Student: A methionine on one of the target's helices lies against the binder. What are these two proteins?

Tutor: The target is a bacterial alkylhydroperoxidase AhpD family core domain protein, and its partner is a helical minibinder. The structures are models, so every binding effect is a prediction too.

Student: Here is the target: MKNLEILTREQAAPETQGIFDALKKKVGKVPHLYATIAHSHKGLNALLTLGDNLNGGEFSAKEGEAIALAVGESNACTYCLSAHTAIGKMVGFTEEETVQLRTGAIEDTKLSALTKLAKAITEKNGLPDQALIEEFFAAGYNKAALVELVGHVTKNIFTNYINHIAETTVDFPEVTPLVASNA

And the starting binder, our first template: NNFDEKQKEEMEAAAVRMMSFVEEYKERYEDDDDDDEEREELKEQLFAFFYVFDTYYPDANNELLERLIKASDDDLDVDEMYDVLQELLEELRQ

Modelled complex:
Amino acid sequence: MKNLEILTREQAAPETQGIFDALKKKVGKVPHLYATIAHSHKGLNALLTLGDNLNGGEFSAKEGEAIALAVGESNACTYCLSAHTAIGKMVGFTEEETVQLRTGAIEDTKLSALTKLAKAITEKNGLPDQALIEEFFAAGYNKAALVELVGHVTKNIFTNYINHIAETTVDFPEVTPLVASNA
Amino acid sequence: NNFDEKQKEEMEAAAVRMMSFVEEYKERYEDDDDDDEEREELKEQLFAFFYVFDTYYPDANNELLERLIKASDDDLDVDEMYDVLQELLEELRQ
């Protein structure tokens, strides 16, 4: 028994069917993640609205994907790593760079500061070492970016946790976490 | 809608990458007429491409993107895919 199965259009509530139709028109299909969250129209709309408001802010598409990869690796989310590796490569990262972003080991100092802080916020429940925050500012990010970073991190945690609970079937080329769980 | 230079670079990189996948598929299609795995791989790249534009550039040219989605439906119209991507690149480079 799945906790949250992937819904078809016909199984979705009428309000959600409109979202599914828009996604199919714009993306060619409904991503499995969104069809899983769609058990709650409010939940799906909240996630999409948060993403829409964060995009176009202080971070570029590449920075947004860098955050998603860092958070996804920290939470060992195969679905999220699979999706954001494909998207990250599409916005200009090499495959090697997508791996480096997941660990914060990327050579670009701005992206390294960004991903290290994103990972620390995730792994330490919002209590990162102050030094990482200082490095983020020293890399040229401002206070608006810090607020938006927290927004991006929590948005990605939302999707990481849904995909863990649902065991969502991956609909991107599969990428597994670098460090297998020891638990 | 005037995208800044960094946004245009990102959209162009995506379009170039996607055109590269289409060109590679055309090459293999001529050599291998019926390969479901190669078709599905191209569809996965198209999915990522559409996701990028819907997520980060929702004000980009929706008519070209709708043409590309239609060309990538059940039967891959690779010549149309190439033509649409070429037109998109021309618009981004203006």

Does predicted binding rise after the replacement F50L in the binder?

Tutor: No, it stays flat. Phe50, on helix 2, rests against the target's Val27, and leucine does too, so a ring seems unnecessary. The template stays.

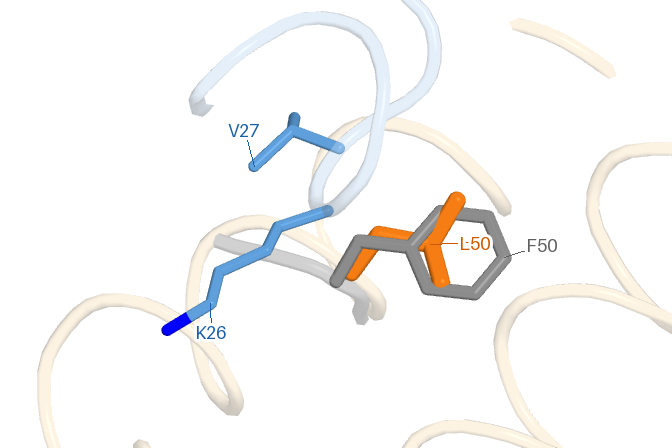
F50L beside Lys26 and Val27, with the old side chain gray, the new one orange and target residues blue. Throughout, dashed lines are the polar contacts of just the one model drawn; the discussion ignores those that don't recur across predictions.

Student: Is V52L an upgrade?

Tutor: Yes, a predicted upgrade, and this design becomes the template. Both side chains sit on helix 2 against the target's Ile87, Met90 and Val91. Leucine is longer and better suited to a helix, so it may fill this greasy patch more snugly. The binder's Glu10 also gains a hydrogen bond to the target's Ala61 backbone.

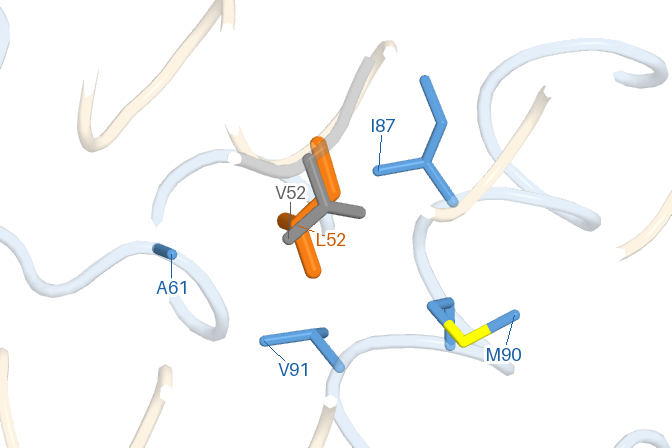
V52L with the target's Ala61, Ile87, Met90 and Val91.

Student: With E27R, would the complex be more or less stable?

Tutor: About equally stable in the model, so we keep the template. Neither side chain at this helix 1 position has a lasting target contact, which probably explains why reversing the charge matters little.

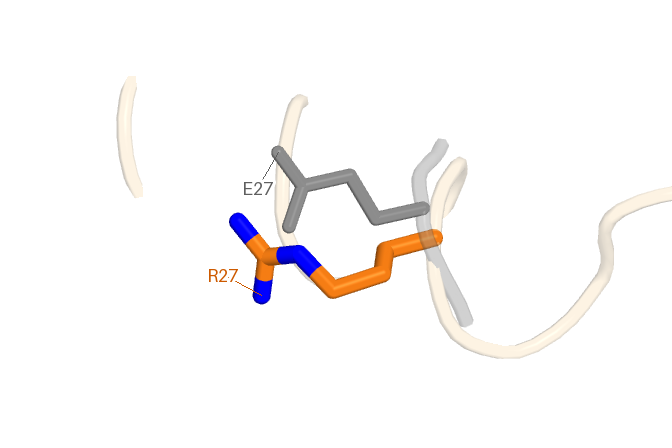
E27R, with no target residue near enough to draw.

Student: Do A48L and Y57Q together make the association less stable?

Tutor: Yes, it is predicted to be less stable, and both are dropped. On helix 2, Leu48 keeps alanine's contact with the target's Ala86 and adds Phe172. In the following loop, Gln57 loses tyrosine's faint contact with the target's Ala61 and Val91. The binder's Phe21 also leaves the target's Met90. Crowding at position 48 is possible, but either replacement could be responsible.

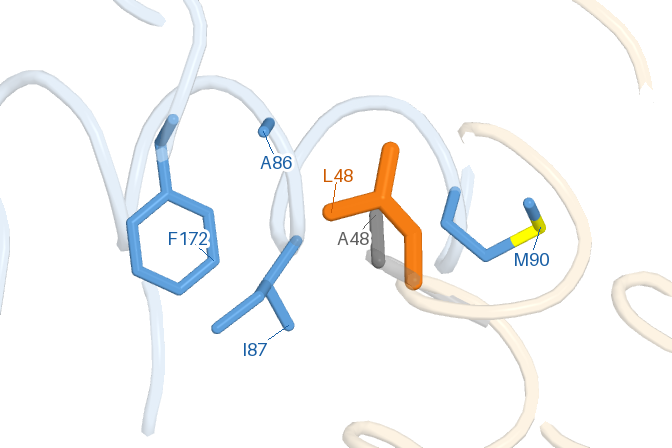
A48L with the target's Ala86, Ile87, Met90 and Phe172.

Student: Does binding rise with Q7L and F47M?

Tutor: No, the prediction is level, and neither is kept. On helix 1, Gln7 only grazes the target's Gly56, whereas leucine lies against Ser60 and Ala61. On helix 2, Phe47 spans the target's Val27, Lys29, Pro31, Asp171 and Phe172, but methionine retains only Phe172. A gain and a loss may cancel.

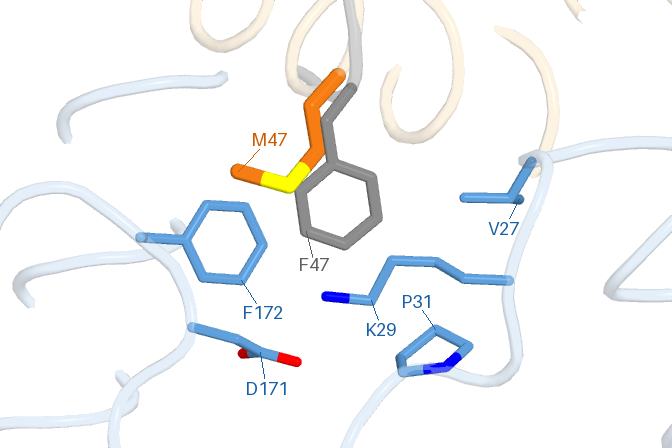
F47M with the target's Val27, Lys29, Pro31, Asp171 and Phe172.

Student: Is Q7Y with Y51M an upgrade?

Tutor: Yes, the model rates it an upgrade, and both enter the template. Tyr7 spreads over the target's Asn55, Gly56, Ser60 and Ala61 and hydrogen-bonds to the Gly56 backbone. A flat ring with a hydroxyl plausibly suits a loop whose small residues leave the backbone exposed. On helix 2, Met51 gives up tyrosine's contact and hydrogen bond with the target's Tyr34, keeps Pro31, Ile87 and Phe172, and adds Val27, all nonpolar partners. Neither replacement can claim the credit alone.

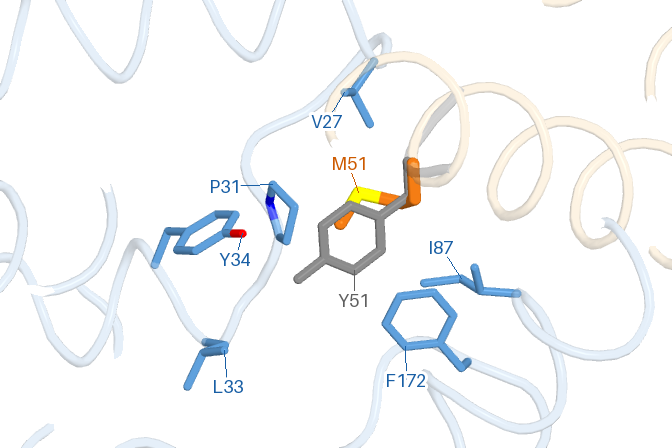
Y51M with the target's Val27, Pro31, Tyr34, Ile87 and Phe172.

Student: Would E10Y and E44Q leave the complex more or less stable?

Tutor: Less stable, by prediction, so the template holds. Glu10, on helix 1, hydrogen-bonds to the backbone of the target's Ala61 and Lys62. Tyrosine touches both and reaches Val91, but loses those bonds. On helix 2, Gln44 meets the target's Pro173 just as glutamate does. The lost bonds are the likelier cause, though the pairing leaves that open.

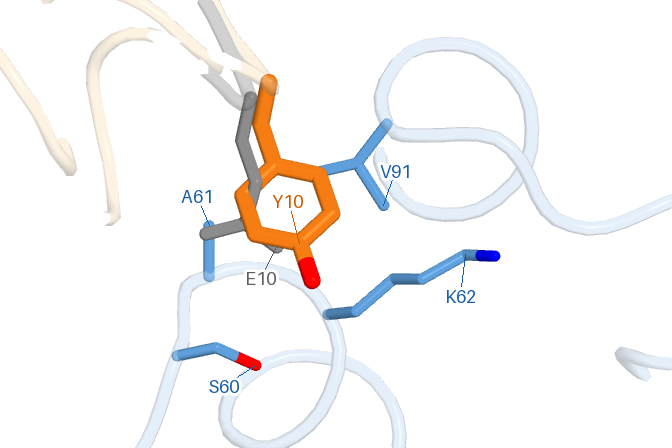
E10Y with the target's Ser60, Ala61, Lys62 and Val91.

Student: Do E10V and Y56R make the association less stable?

Tutor: Yes, far less stable in the model, and both are discarded. Val10 touches the target's Ala61 and Val91, but its side chain cannot hydrogen-bond. Tyr56, at the end of helix 2, lies against the target's Ala61 and Glu65 and hydrogen-bonds to Glu65, while arginine keeps only Ala61. Losing polar anchors on both helices may explain so large a drop.

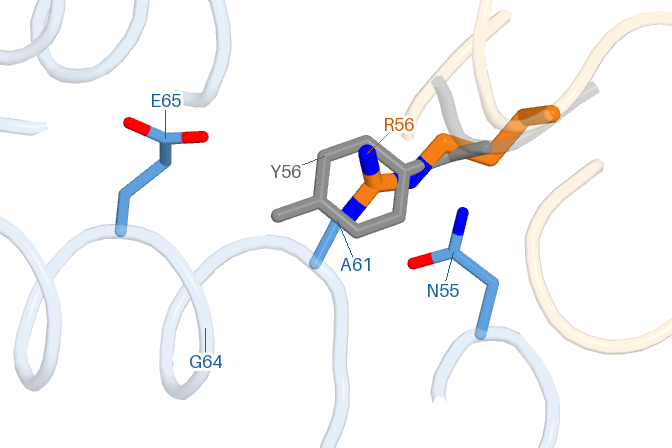
Y56R with the target's Asn55, Ala61, Gly64 and Glu65.

Student: Does binding rise after F47Y?

Tutor: No, computed binding stays flat, and Phe47 remains. Tyrosine keeps the target's Val27, Lys29 and Phe172, gains a hydrogen bond to Asp171 and loses Pro31. That looks like an even trade, perhaps because the new bond must compete with water.

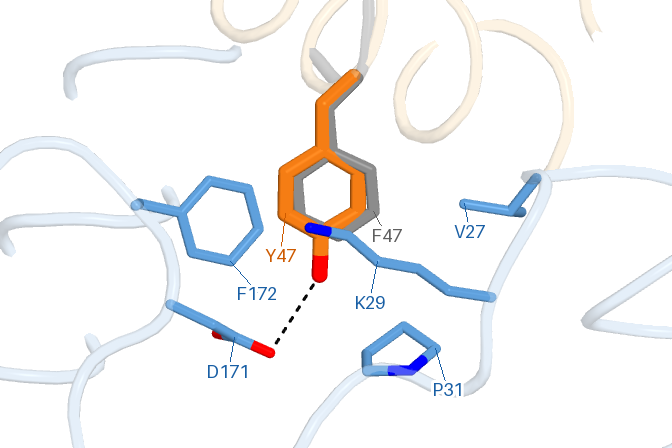
F47Y with the target's Val27, Lys29, Pro31, Asp171 and Phe172.

Student: Is Q45Y an upgrade?

Tutor: No, a predicted downgrade, so Gln45 stays on helix 2. Glutamine only skims the target's Met90, while tyrosine presses against it. Rings often pair well with methionine, and the contacts don't explain this result.

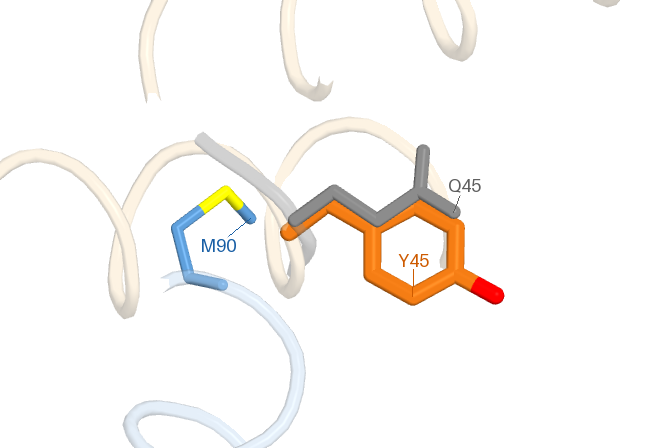
Q45Y beside the target's Met90.

Student: Would F50L make the complex more or less stable on the present template?

Tutor: About equally stable, the model says, and it is not adopted. Leucine again takes over phenylalanine's contact with the target's Val27, suggesting that either hydrophobic side chain covers it adequately.

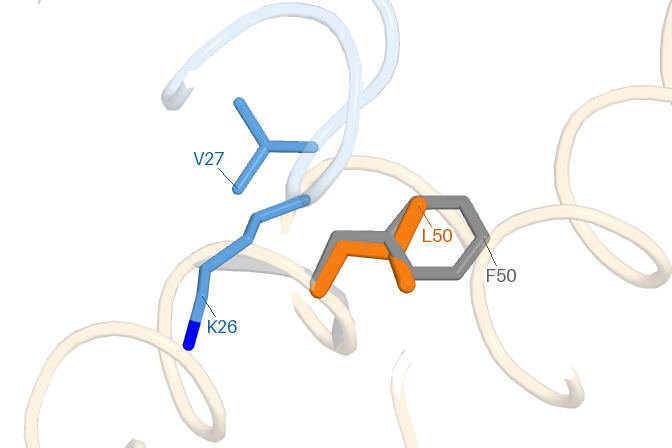
F50L beside the target's Lys26 and Val27.

Student: Do F21T and M51H make the association less stable?

Tutor: Yes, it is expected to weaken, so neither carries forward. Phe21, on helix 1, leans on the target's Met90, which the smaller threonine no longer holds. His51 keeps the target's Ile87 and finds Tyr34, but loses Val27, Pro31 and Phe172. Both replacements give up nonpolar contact, and either could account for the decline.

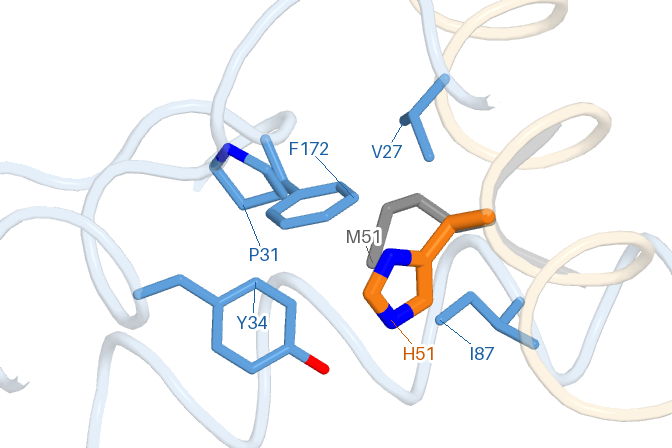
M51H with the target's Val27, Pro31, Tyr34, Ile87 and Phe172.

Student: Does binding rise with R17L and I69D?

Tutor: No, it is predicted to stay flat, leaving the template unchanged. On helix 1, Leu17 still touches the target's Met90 but lacks arginine's hydrogen bond to its backbone. On helix 3, Ile69 covers the target's Lys26, Val27 and Gly28, while aspartate merely brushes Gly28. These contacts seem dispensable, unless opposing effects cancel.

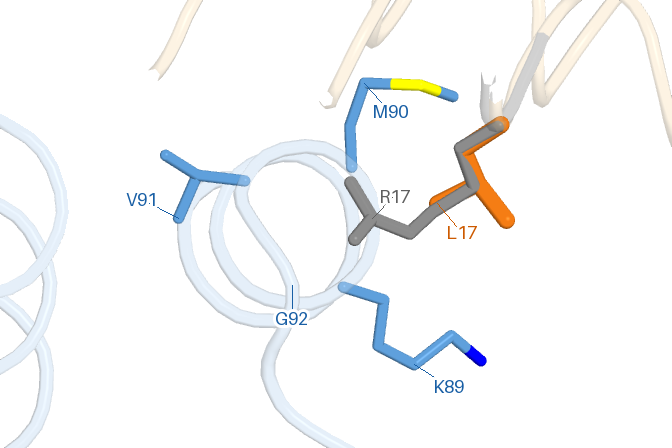
R17L with the target's Lys89, Met90, Val91 and Gly92.

Student: Is D54N an upgrade?

Tutor: No, more of a sidegrade in the model, so Asp54 stays. Both side chains touch the target's Val27 from helix 2. Their shapes are similar, and the charge apparently adds little despite the target's nearby Lys26.

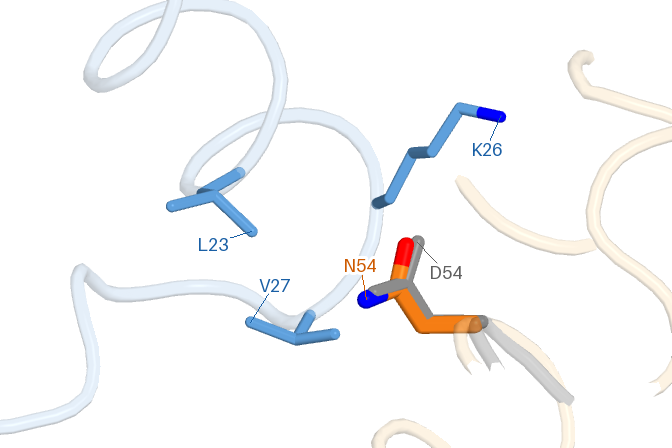
D54N with the target's Leu23, Lys26 and Val27.

Student: With A14L and N62L, would the complex be more or less stable?

Tutor: Less stable, as modelled, and both are set aside. Leu14 on helix 1 turns a glancing contact with the target's Met90 into a fuller one, and Leu62 on helix 3 does likewise with Lys26. However, the binder's Tyr7 loses the target's Ala61, and its Met51 loses Phe172. The added bulk may shift the binder, though we cannot tell which leucine matters.

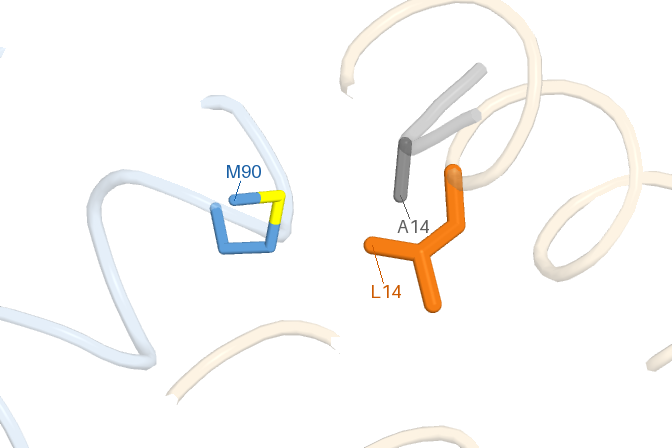
A14L beside the target's Met90.

Student: Does Y56R alone make the association less stable?

Tutor: Yes, predicted stability falls, so Tyr56 stays. Arginine keeps the target's Ala61 and forms a salt bridge with Glu65, but loses the ring's snug contact with that glutamate. Charge pairing apparently cannot replace tyrosine's fit. The drop is smaller than with E10V included, suggesting that losing the binder's Glu10 carries its own cost.

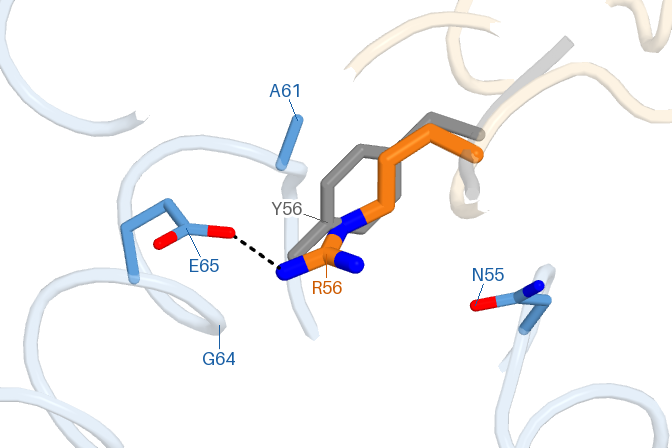
Y56R with the target's Asn55, Ala61, Gly64 and Glu65.

Student: Does binding rise after E44G and F50L?

Tutor: No, the prediction stays flat, and the template stands. Gly44 loses glutamate's contact with the target's Pro173, while Leu50 still meets Val27. Since F50L alone is neutral, the Pro173 contact probably contributes little.

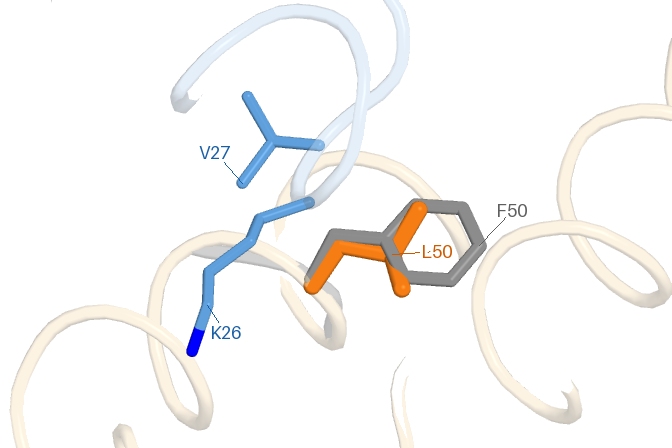
F50L beside the target's Lys26 and Val27.

Student: Which design is best overall?

Tutor: The one carrying V52L, Q7Y and Y51M, which is predicted to bind far better than the start, with a confidently modelled interface: NNFDEKYKEEMEAAAVRMMSFVEEYKERYEDDDDDDEEREELKEQLFAFFMLFDTYYPDANNELLERLIKASDDDLDVDEMYDVLQELLEELRQ

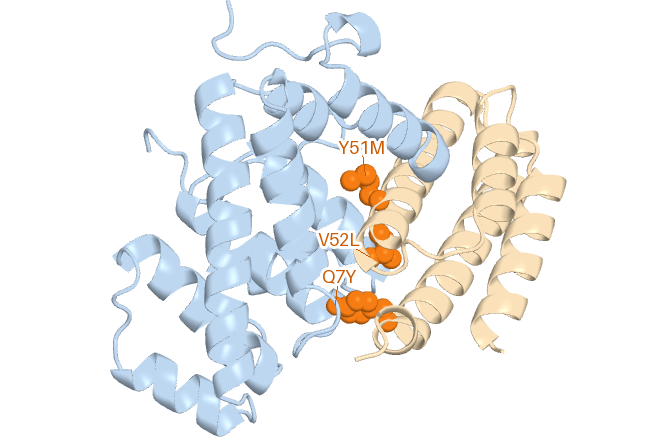
The final complex, with the target pale blue, the binder pale orange and side chains that differ from the start as orange spheres.

Student: So what does this target want from a binder?

Tutor: The predictions favor a nonpolar center on helix 2, with Leu52 against the target's Ile87, Met90 and Val91, and Met51 against its Val27, Pro31, Ile87 and Phe172. Beside that, they favor side chains that both fit and hydrogen-bond: Tyr7 and Glu10 along the target's backbone from Gly56 to Lys62, and Tyr56 at its Glu65. The support for Tyr7, Glu10 and Met51 comes from paired replacements, so it is less certain. Binder position 47 accepts either phenylalanine or tyrosine, position 50 phenylalanine or leucine, and positions 27, 44 and 54 look tolerant.

The predictions argue against arginine at position 56 and tyrosine at 45. More tentatively, they discourage removing Glu10's hydrogen bonds, making positions 21 and 51 polar, or adding bulk at 14 and 48 near the target's Met90 helix.